The starting design was a 65-residue minibinder against a Nudix hydrolase domain-containing protein from the Bacteroidota/Chlorobiota group.

Target sequence: MATIYNPEQKMSLPLENDFIPHLAFDSVIFGFSGEKLKILLMEYHNTAWLALPGGFVGKNENLNDAVRRGLQERTGLDKIYLEQFYTFGDLARFKPEIMQTILAANGHQVAAENWMLDRFVSVAYYALINYHEVEPKPDALSDSIAWYDVDALPELILDHSEIVKKALETLKSNIDRKLVSMNLLPPRFTIKELQQVYEAILGEKLRRTTFQRKILSLDILERHEKLYSGKSHKAPFLYSFKGNQMGN

Starting binder sequence: SREAIIEIVREFLRQFRRRLRPMLKEIGDGKLSPEERRAAIEELARFLEKSGRFLKFLIRMAANA

Predicted starting complex, target first:
């Protein structure tokens, strides 16, 4: 459902005294359901520019709480486990004319000295979710929010394409742990089903026997009875993740 | 300033080209059903209309600077 921007419900500008200056956050939300890895991007209101959902941290707000609140405000998503992975602070990310244009397109003309036009570092977070189980919704900052294929991403504003690249590297490095903590598979699944998820996220084909040996050696699976589908020979075993809980 | 306006227009053109090219390629490759092709053309039209409004807004903003 597309939410139409209502000028009478235009957001008030964040006041400098309410927020930590020079500190922002951005979230890379990876979505998966079966075959392709996607990320969630917003289109800034009255522009053609795509960006990650982000925000500012309240002066009296814990960082992780701000990131969860910001994601909920920008996208409607809640109960998402967000994990910090990097901080982006290169001088080249400072582009005040881009931020000024975004604010102006939202109906806010601000002076060049406005705090939101200053240089920011961004603390970046990522998550991996089953995107068919959620329905993101835009807020007043965006004309649309949608899932984009990781393999065919459009160009993003500021340094957000670099943030996505680093998030993807981080996801791949932590794939075993992230999959245990996510409900991307049915409660019982075959090794083939698990391998397909790995291949889609890693972006490469894996040899069946090599994958099976690796994944069983991690000791993260519990084996159950064979899957019976009317073909009694070659029926695969079913597995579940041990514990099946968000840890830490 | 004039330098800031030039930078904004450059960013607009960069983003516009990067979004437009895949849309045109999808339509021109001939792999879509008639219904899919029609939907892709409608999406392209919406993108062009939105981009035109945004460019007009940028020009108006520059004229007021």
């Amino acid at each position: 459902m597309a939410t139409i921007y209502n000028p009478e419900q235009k957001m008030s500008l964040p006041l400098e005294n309410d927020f930590i200056p020079h500190l922002a956050f951005d979230s890379v939300i990876f979505g998966f359901s079966g075959e392709k890895l996607k990320i969630l991007l917003m289109e800034y209101h009255n522009t053609a520019w795509l960006a990650l959902p982000g925000g500012f941290v309240g002066k009296n707000e814990n960082l992780n709480d701000a990131v969860r609140r910001g994601l909920q405000e920008r996208t409607g998503l809640d109960k998402i486990y967000l994990e910090q992975f990097y901080t982006f602070g290169d001088l080249a990310r400072f582009k005040p004319e881009i931020m000024q244009t975004i604010l102006a397109a939202n109906g806010h003309q601000v002076a060049a000295e406005n705090w939101m036009l200053d240089r920011f570092v961004s603390v970046a977070y990522y998550a991996l979710i089953n995107y068919h189980e959620v329905e993101p919704k835009p807020d007043a900052l965006s004309d649309s929010i949608a899932w984009y294929d990781v393999d065919a991403l459009p160009e993003l504003i500021l340094d957000h394409s670099e943030i996505v690249k680093k998030a993807l590297e981080t996801l791949k490095s932590n794939i075993d742990r992230k999959l245990v903590s996510m409900n991307l598979l049915p409660p019982r699944f075959t090794i083939k089903e698990l391998q397909q998820v790995y291949e889609a996220i890693l972006g490469e084909k894996l040899r069946r026997t090599t994958f099976q040996r690796k994944i069983l050696s991690l000791d993260i699976l519990e084996r159950h009875e064979k899957l019976y589908s009317g073909k009694s020979h070659k029926a695969p075993f079913l597995y579940s993740f041990k514990g099946n809980q968000m840890g830490n | 300033s004039r330098e800031a306006i030039i930078e904004i227009v450059r960013e607009f053109l960069r983003q516009f080209r990067r979004r437009l090219r895949p849309m045109l390629k999808e339509i021109g490759d001939g792999k879509l059903s008639p219904e899919e092709r029609r939907a892709a053309i409608e999406e392209l039209a919406r993108f062009l209309e939105k981009s035109g409004r945004f460019l007009k807004f940028l020009i108006r903003m520059a004229a007021n600077a």

All structures were computed, and each reported effect rests on a prediction of the interface rather than on a measurement.

The binder rested on the target through two helices. Along the first, Ala4, Glu7 and Ile8 lay against Glu97 on a target helix, and Glu11 touched the target's Trp49 and Ile98. Binder Arg14 and Arg18 formed salt bridges with Glu155 in a target loop, Gln15 lay between Trp49 and that loop, and Arg19 paired with Glu43 on a target strand. On the second binder helix, Lys50 paired with the target's Glu43 and Asp143, while Phe54 covered Thr47, Ala48, Trp49 and Thr101. Binder Phe57 and Met61 met the target helix, the former at Ala104 and Ala105 and the latter at Thr101.

Each mutant was made from, and compared with, the best design up to that point, termed the baseline.

## Mutant I8V

Carrying I8V, the binder was predicted to attach to the target more firmly. On the first helix, Ile8 had touched only the target's Glu97, whereas Val8 also reached Trp49 and Thr101. Binder Phe54 lost its contact with target Ala48. Valine keeps the branched, nonpolar character of isoleucine with one carbon fewer, which may have let the helix settle closer to the target. The mutation entered the baseline.

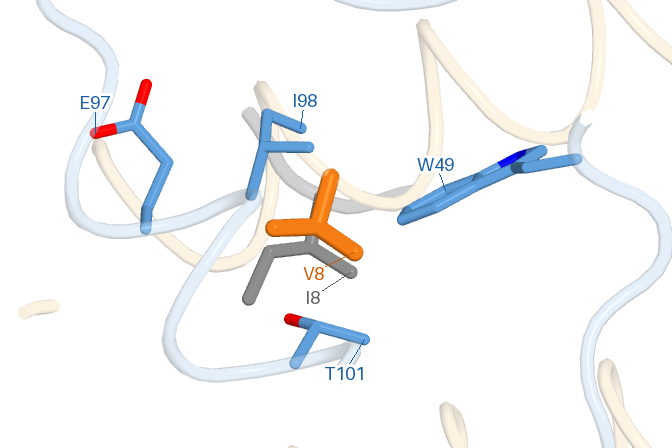
I8V, with the old side chain in gray, the new one in orange and target residues Trp49, Glu97, Ile98 and Thr101 in blue. The close-ups each come from a single predicted structure, whose polar contacts are dashed; only those that persist from model to model count as bonds in the text.

## Mutant R19V

R19V appeared highly detrimental to predicted binding. Arg19 had formed a salt bridge with the target's Glu43, hydrogen-bonded to the backbone of Ala48 and lain against Leu50 and Pro154. The mutant could not be placed reliably on the target. A short, uncharged valine can supply neither polar interaction, which probably explains the loss. The baseline kept Arg19.

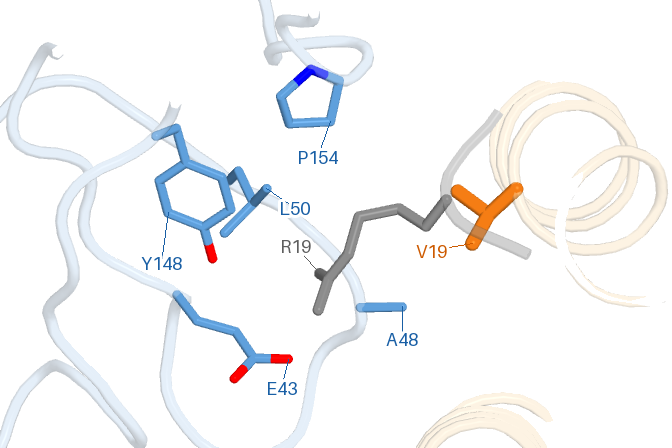
R19V beside target residues Glu43, Ala48, Leu50, Tyr148 and Pro154.

## Mutant F57E

With F57E, the binder was expected to bind the target far less readily. The Phe57 ring, on the second helix, had covered the target's Ala104 and Ala105, and no dependable arrangement was found with glutamate in its place. Alanines offer a nonpolar surface and no partner for a charge, so a carboxylate was probably a poor substitute. The mutation was discarded.

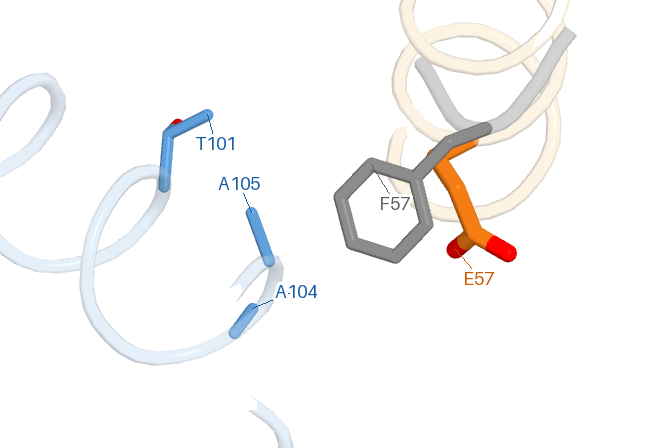
F57E beside target residues Thr101, Ala104 and Ala105.

## Mutant E11N

The binder carrying E11N was modelled as attaching much less firmly. Glu11, on the first helix, had rested against the target's Trp49 and Ile98, but the mutant's position on the target was uncertain. Asparagine is shorter and neutral, so either the reach or the charge of glutamate may have mattered. Glu11 was retained.

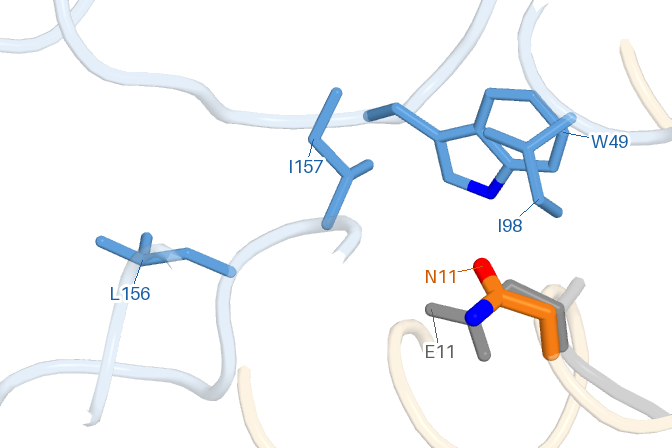
E11N beside target residues Trp49, Ile98, Leu156 and Ile157.

## Mutant F12M

F12M appeared detrimental to predicted binding. Phe12 only grazed the target's Trp49, as did the methionine that replaced it, so the contacts did not explain the decline. The ring may have supported the binder's own packing better than a flexible chain could. The baseline was unchanged.

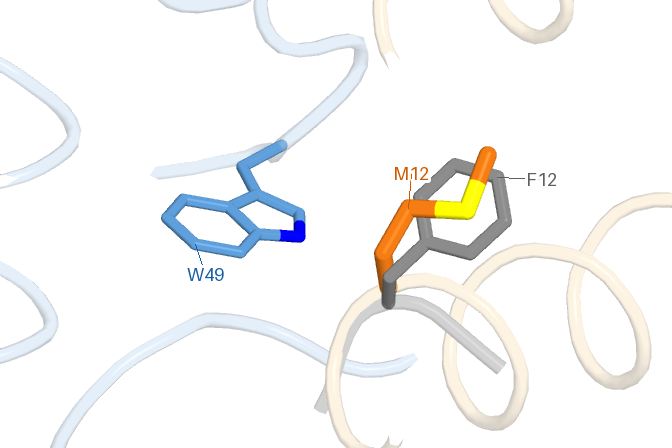
F12M beside target residue Trp49.

## Mutant E11W

With E11W, the binder was predicted to bind far less readily. The contacts of Glu11 with the target's Trp49 and Ile98 gave way to a complex that could not be modelled with confidence. A large aromatic residue had now fared as poorly as a small amide, suggesting that the site depended on the particular shape or charge of glutamate. The mutation was not kept.

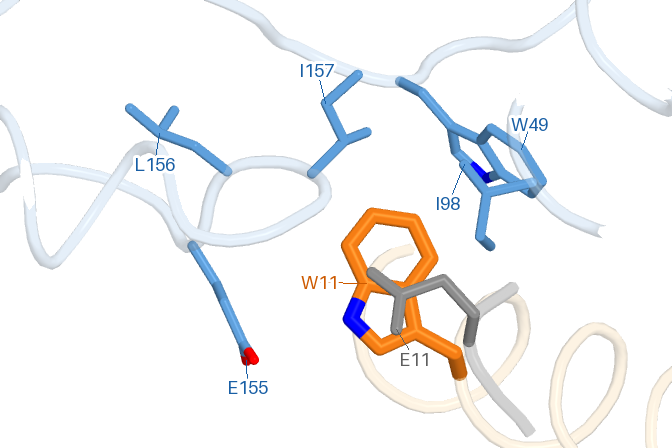
E11W beside target residues Trp49, Ile98, Glu155, Leu156 and Ile157.

## Mutant F54W

Carrying F54W, the binder was expected to hold the target much less firmly. Phe54, on the second helix, had sat against the target's Thr47, Trp49 and Thr101, between the strand region and the helix. The mutant had no reliable placement. The larger indole, with its polar NH group, may have been hard to accommodate there. The baseline kept Phe54.

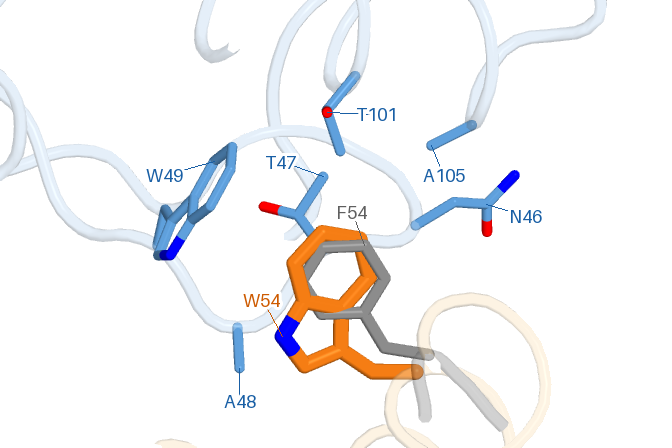
F54W beside target residues Asn46, Thr47, Ala48, Trp49, Thr101 and Ala105.

## Mutant Q15L

Q15L appeared beneficial to predicted binding. Gln15 had touched the target's Trp49 and Glu155 and hydrogen-bonded to the backbone of Glu155 and Leu156. Leu15 gave up those bonds but stayed against Trp49 and Glu155. Elsewhere, binder Phe47 gained contact with target Ala48, and binder Glu11 lost contact with Trp49. A nonpolar side chain beside the tryptophan ring was apparently worth more than the hydrogen bonds, perhaps because leucine is more easily removed from water. Q15L joined I8V in the baseline.

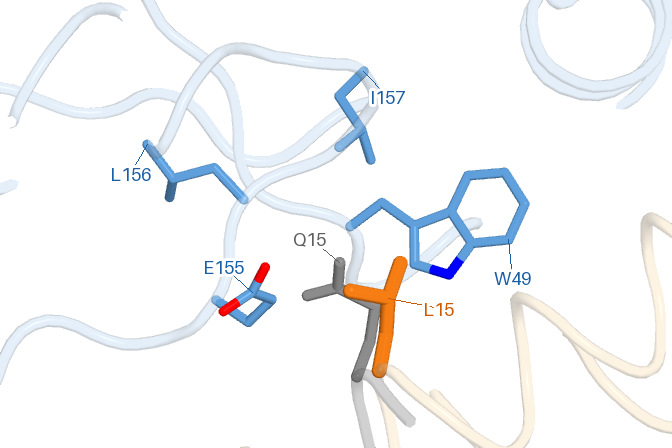
Q15L beside target residues Trp49, Glu155, Leu156 and Ile157.

## Mutant F54N

With F54N, the binder was predicted to engage the target far less readily. Phe54 had covered the target's Thr47, Trp49 and Thr101, and the asparagine mutant yielded no trustworthy model of the complex. Since asparagine is small, excess bulk could not be the only problem at this position; a polar group probably suited the patch poorly. The mutation was discarded.

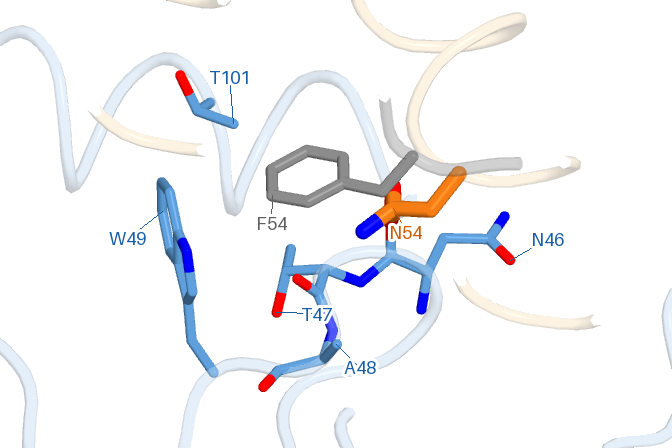
F54N beside target residues Asn46, Thr47, Ala48, Trp49 and Thr101.

## Mutant K31G

Carrying K31G, the binder was modelled as attaching with about equal firmness. Position 31 lay in the loop between the binder's helices, and neither lysine nor glycine made a persistent contact with the target, which is consistent with the lack of effect. Lys31 remained in the baseline.

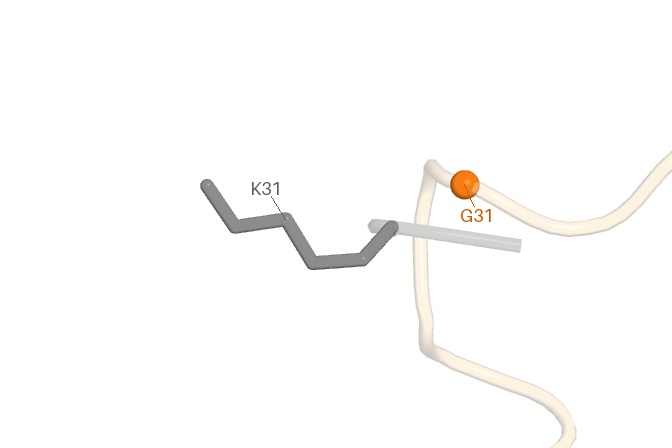
K31G, with no target residue near enough to be drawn.

## Mutant R18S

R18S appeared favorable for predicted binding. Arg18, on the first helix, had formed a salt bridge with the target's Glu155. Ser18 still touched that residue but hydrogen-bonded to its backbone instead, and binder Leu15 gained contact with target Leu156. An exposed salt bridge made by a long, flexible side chain often contributes little, and the short serine may have allowed a closer fit to the loop. R18S was carried forward with I8V and Q15L.

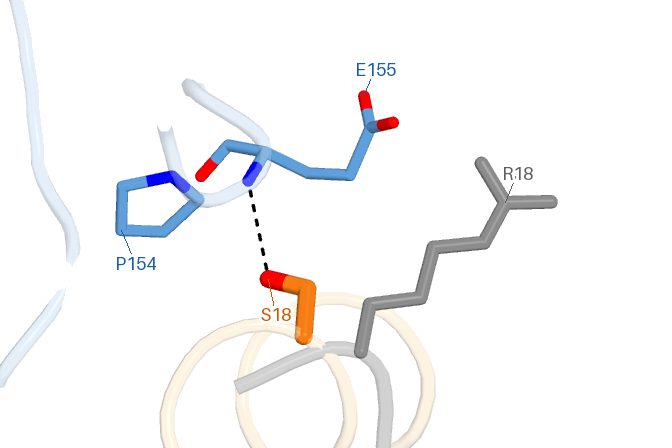
R18S beside target residues Pro154 and Glu155.

## Mutant M61R

With M61R, the binder was expected to bind about as before. Met61, near the end of the second helix, only brushed the target's Thr101 and Ala104 in the baseline. Arg61 lay against Ala104, and binder Ser18 picked up target Pro154. The position was probably peripheral enough for the new charge to stay in water. The mutation was not adopted.

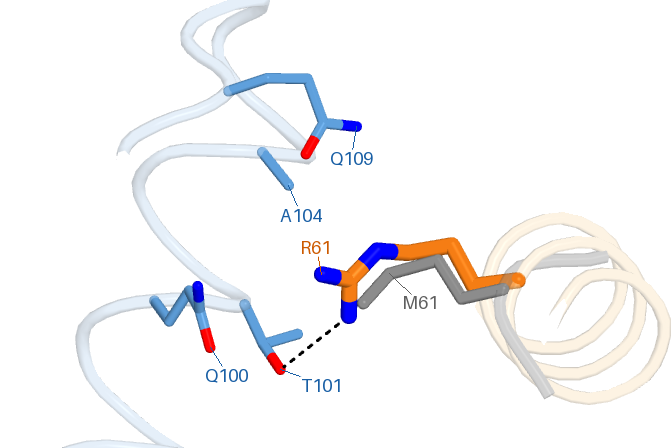
M61R beside target residues Gln100, Thr101, Ala104 and Gln109.

## Mutant F54Y

The binder carrying F54Y was predicted to attach much less firmly. Tyr54 kept the contacts of Phe54 with the target's Thr47, Trp49 and Thr101 and added Asn46. Binder Ser18 gained target Pro154, while binder Lys50 lost target Ala48. These modest shifts did not account for so large a decline. Tyrosine adds only a hydroxyl, so the result again suggested that a polar group was costly here. Phe54 was retained.

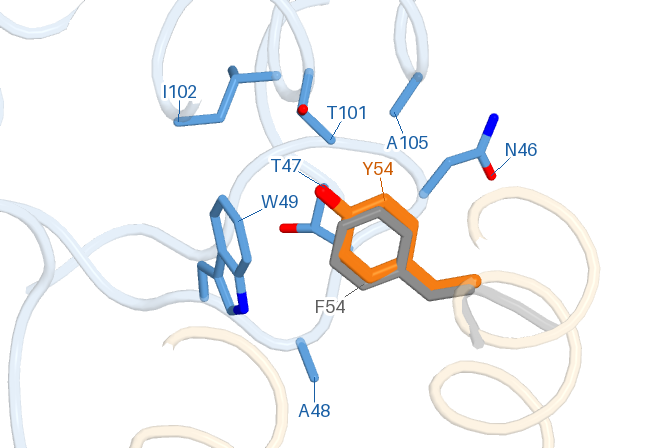
F54Y beside target residues Asn46, Thr47, Ala48, Trp49, Thr101, Ile102 and Ala105.

## Mutant L58H

L58H appeared strongly detrimental to predicted binding. Leu58, on the second helix, had made only marginal contact with the target's Thr101, whereas His58 sat directly against it. Binder Val8 lost Thr101 and binder Phe57 lost target Ala105, although Ser18 gained target Pro154. The rigid, polar ring may have displaced its nonpolar neighbors from the target helix. The baseline kept Leu58.

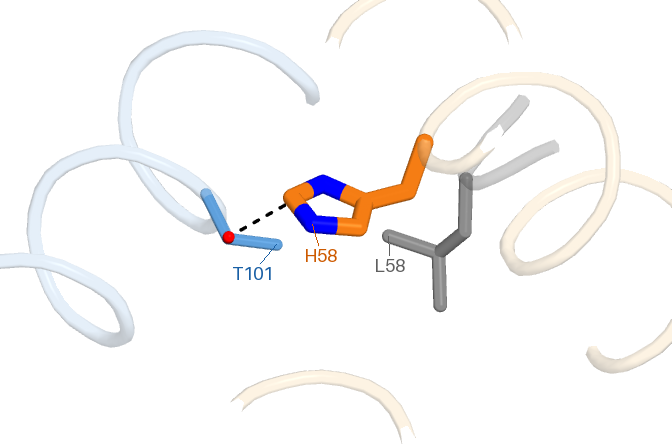
L58H beside target residue Thr101.

## Mutant P34D

With P34D, predicted binding stayed about the same. Position 34 lay at the start of the binder's second helix, where both proline and aspartate are commonly tolerated, and neither residue had lasting contact with the target. The mutation was not carried forward.

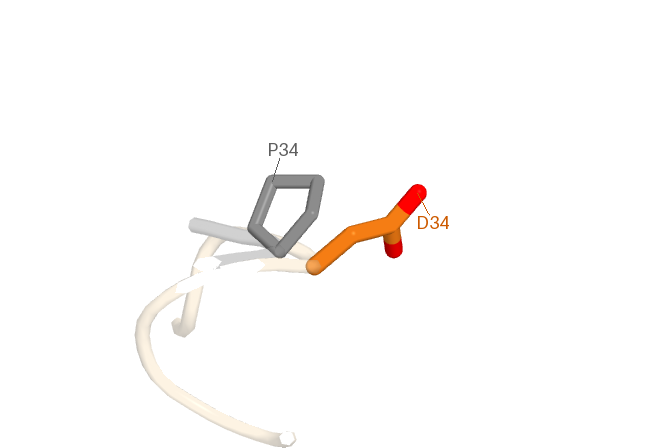
P34D, with no target residue near enough to be drawn.

## Mutant F54V

Carrying F54V, the binder was expected to attach about as firmly as the baseline. Like Phe54, Val54 touched the target's Thr47, Trp49 and Thr101, but contacts shifted elsewhere. Binder Glu11 gained a salt bridge with target Lys95, while binder Arg14 came close to that like charge and lay against target Glu155. Binder Val8 lost Thr101, Arg19 lost its salt bridge with target Glu43, and Lys50 no longer packed against Glu43.

Valine was the only replacement tried at position 54 that was pure hydrocarbon, and the only one tolerated. This suggested that nonpolar character mattered more than an aromatic ring, although the rearranged contacts may also have compensated. The baseline kept Phe54.

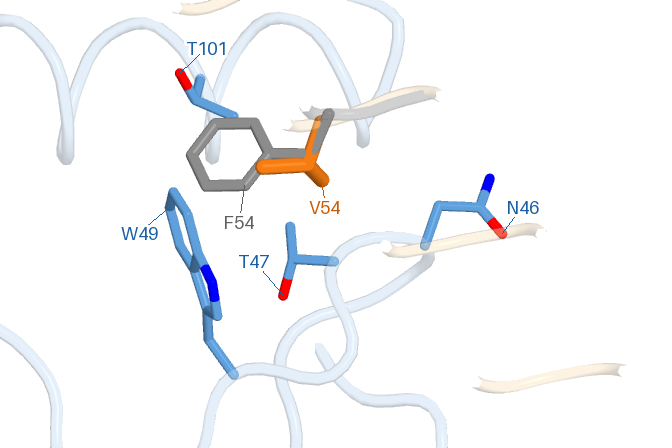
F54V, with the old binder laid onto the new pose, beside target residues Asn46, Thr47, Trp49 and Thr101.

## Mutant K56A

K56A appeared inconsequential for predicted binding. Although position 56 lay on the second helix between interface residues, neither lysine nor alanine made sustained contact with the target, probably because the side chain faced away. The baseline was unchanged.

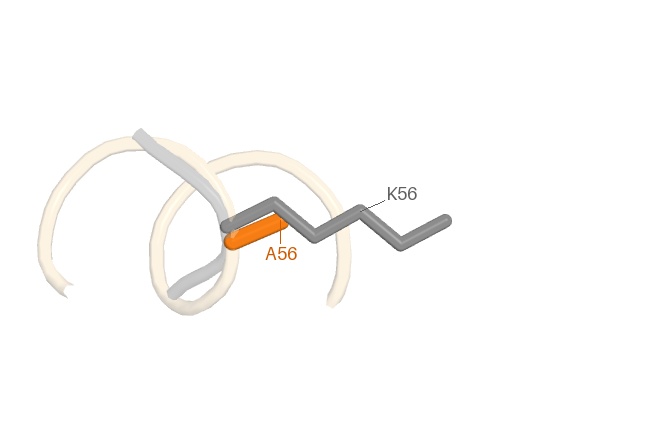
K56A, with no target residue near enough to be drawn.

## Final design and preferences of the target

The best design combined I8V, Q15L and R18S, all on the first helix. It was predicted to bind far better than the starting design, and its interface was modelled with confidence.

Final binder sequence: SREAIIEVVREFLRLFRSRLRPMLKEIGDGKLSPEERRAAIEELARFLEKSGRFLKFLIRMAANA

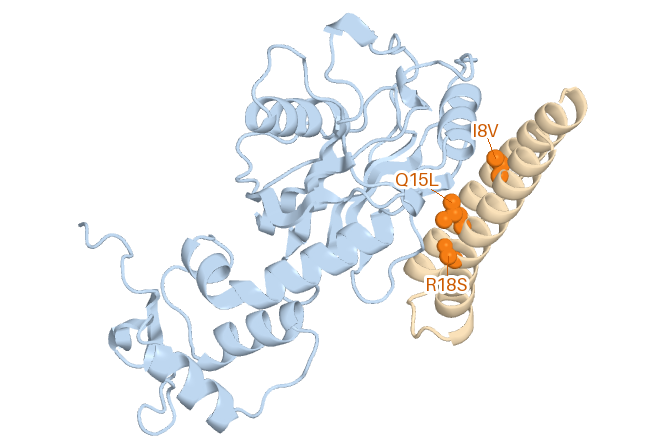
The final complex, with the target in pale blue, the binder in pale orange and the side chains that differ from the start as orange spheres.

The predictions favored nonpolar side chains around the target's Trp49 and along its helix from Glu97 to Ala105. These were a compact valine at binder position 8, leucine at 15, phenylalanine or valine at 54 and phenylalanine at 57, with leucine preferred to histidine at 58.

Polar contacts were favored at particular sites. A small serine at binder position 18, bonded to the backbone of target Glu155, did better than a salt-bridging arginine. The predictions also favored keeping Glu11 against target Ile98, and Arg19 against target Glu43 and the Ala48 backbone. Binder Arg14 paired with Glu155, Lys50 paired with Glu43 and Asp143, and Phe47 touched Ala48, but these positions were never varied.

The changes to avoid, according to the predictions, were side chains bearing polar groups at 54, 57 or 58, valine at 19, asparagine or tryptophan at 11 and, less severely, methionine at 12. The mutations tried at binder positions 31, 34, 56 and 61 made little predicted difference.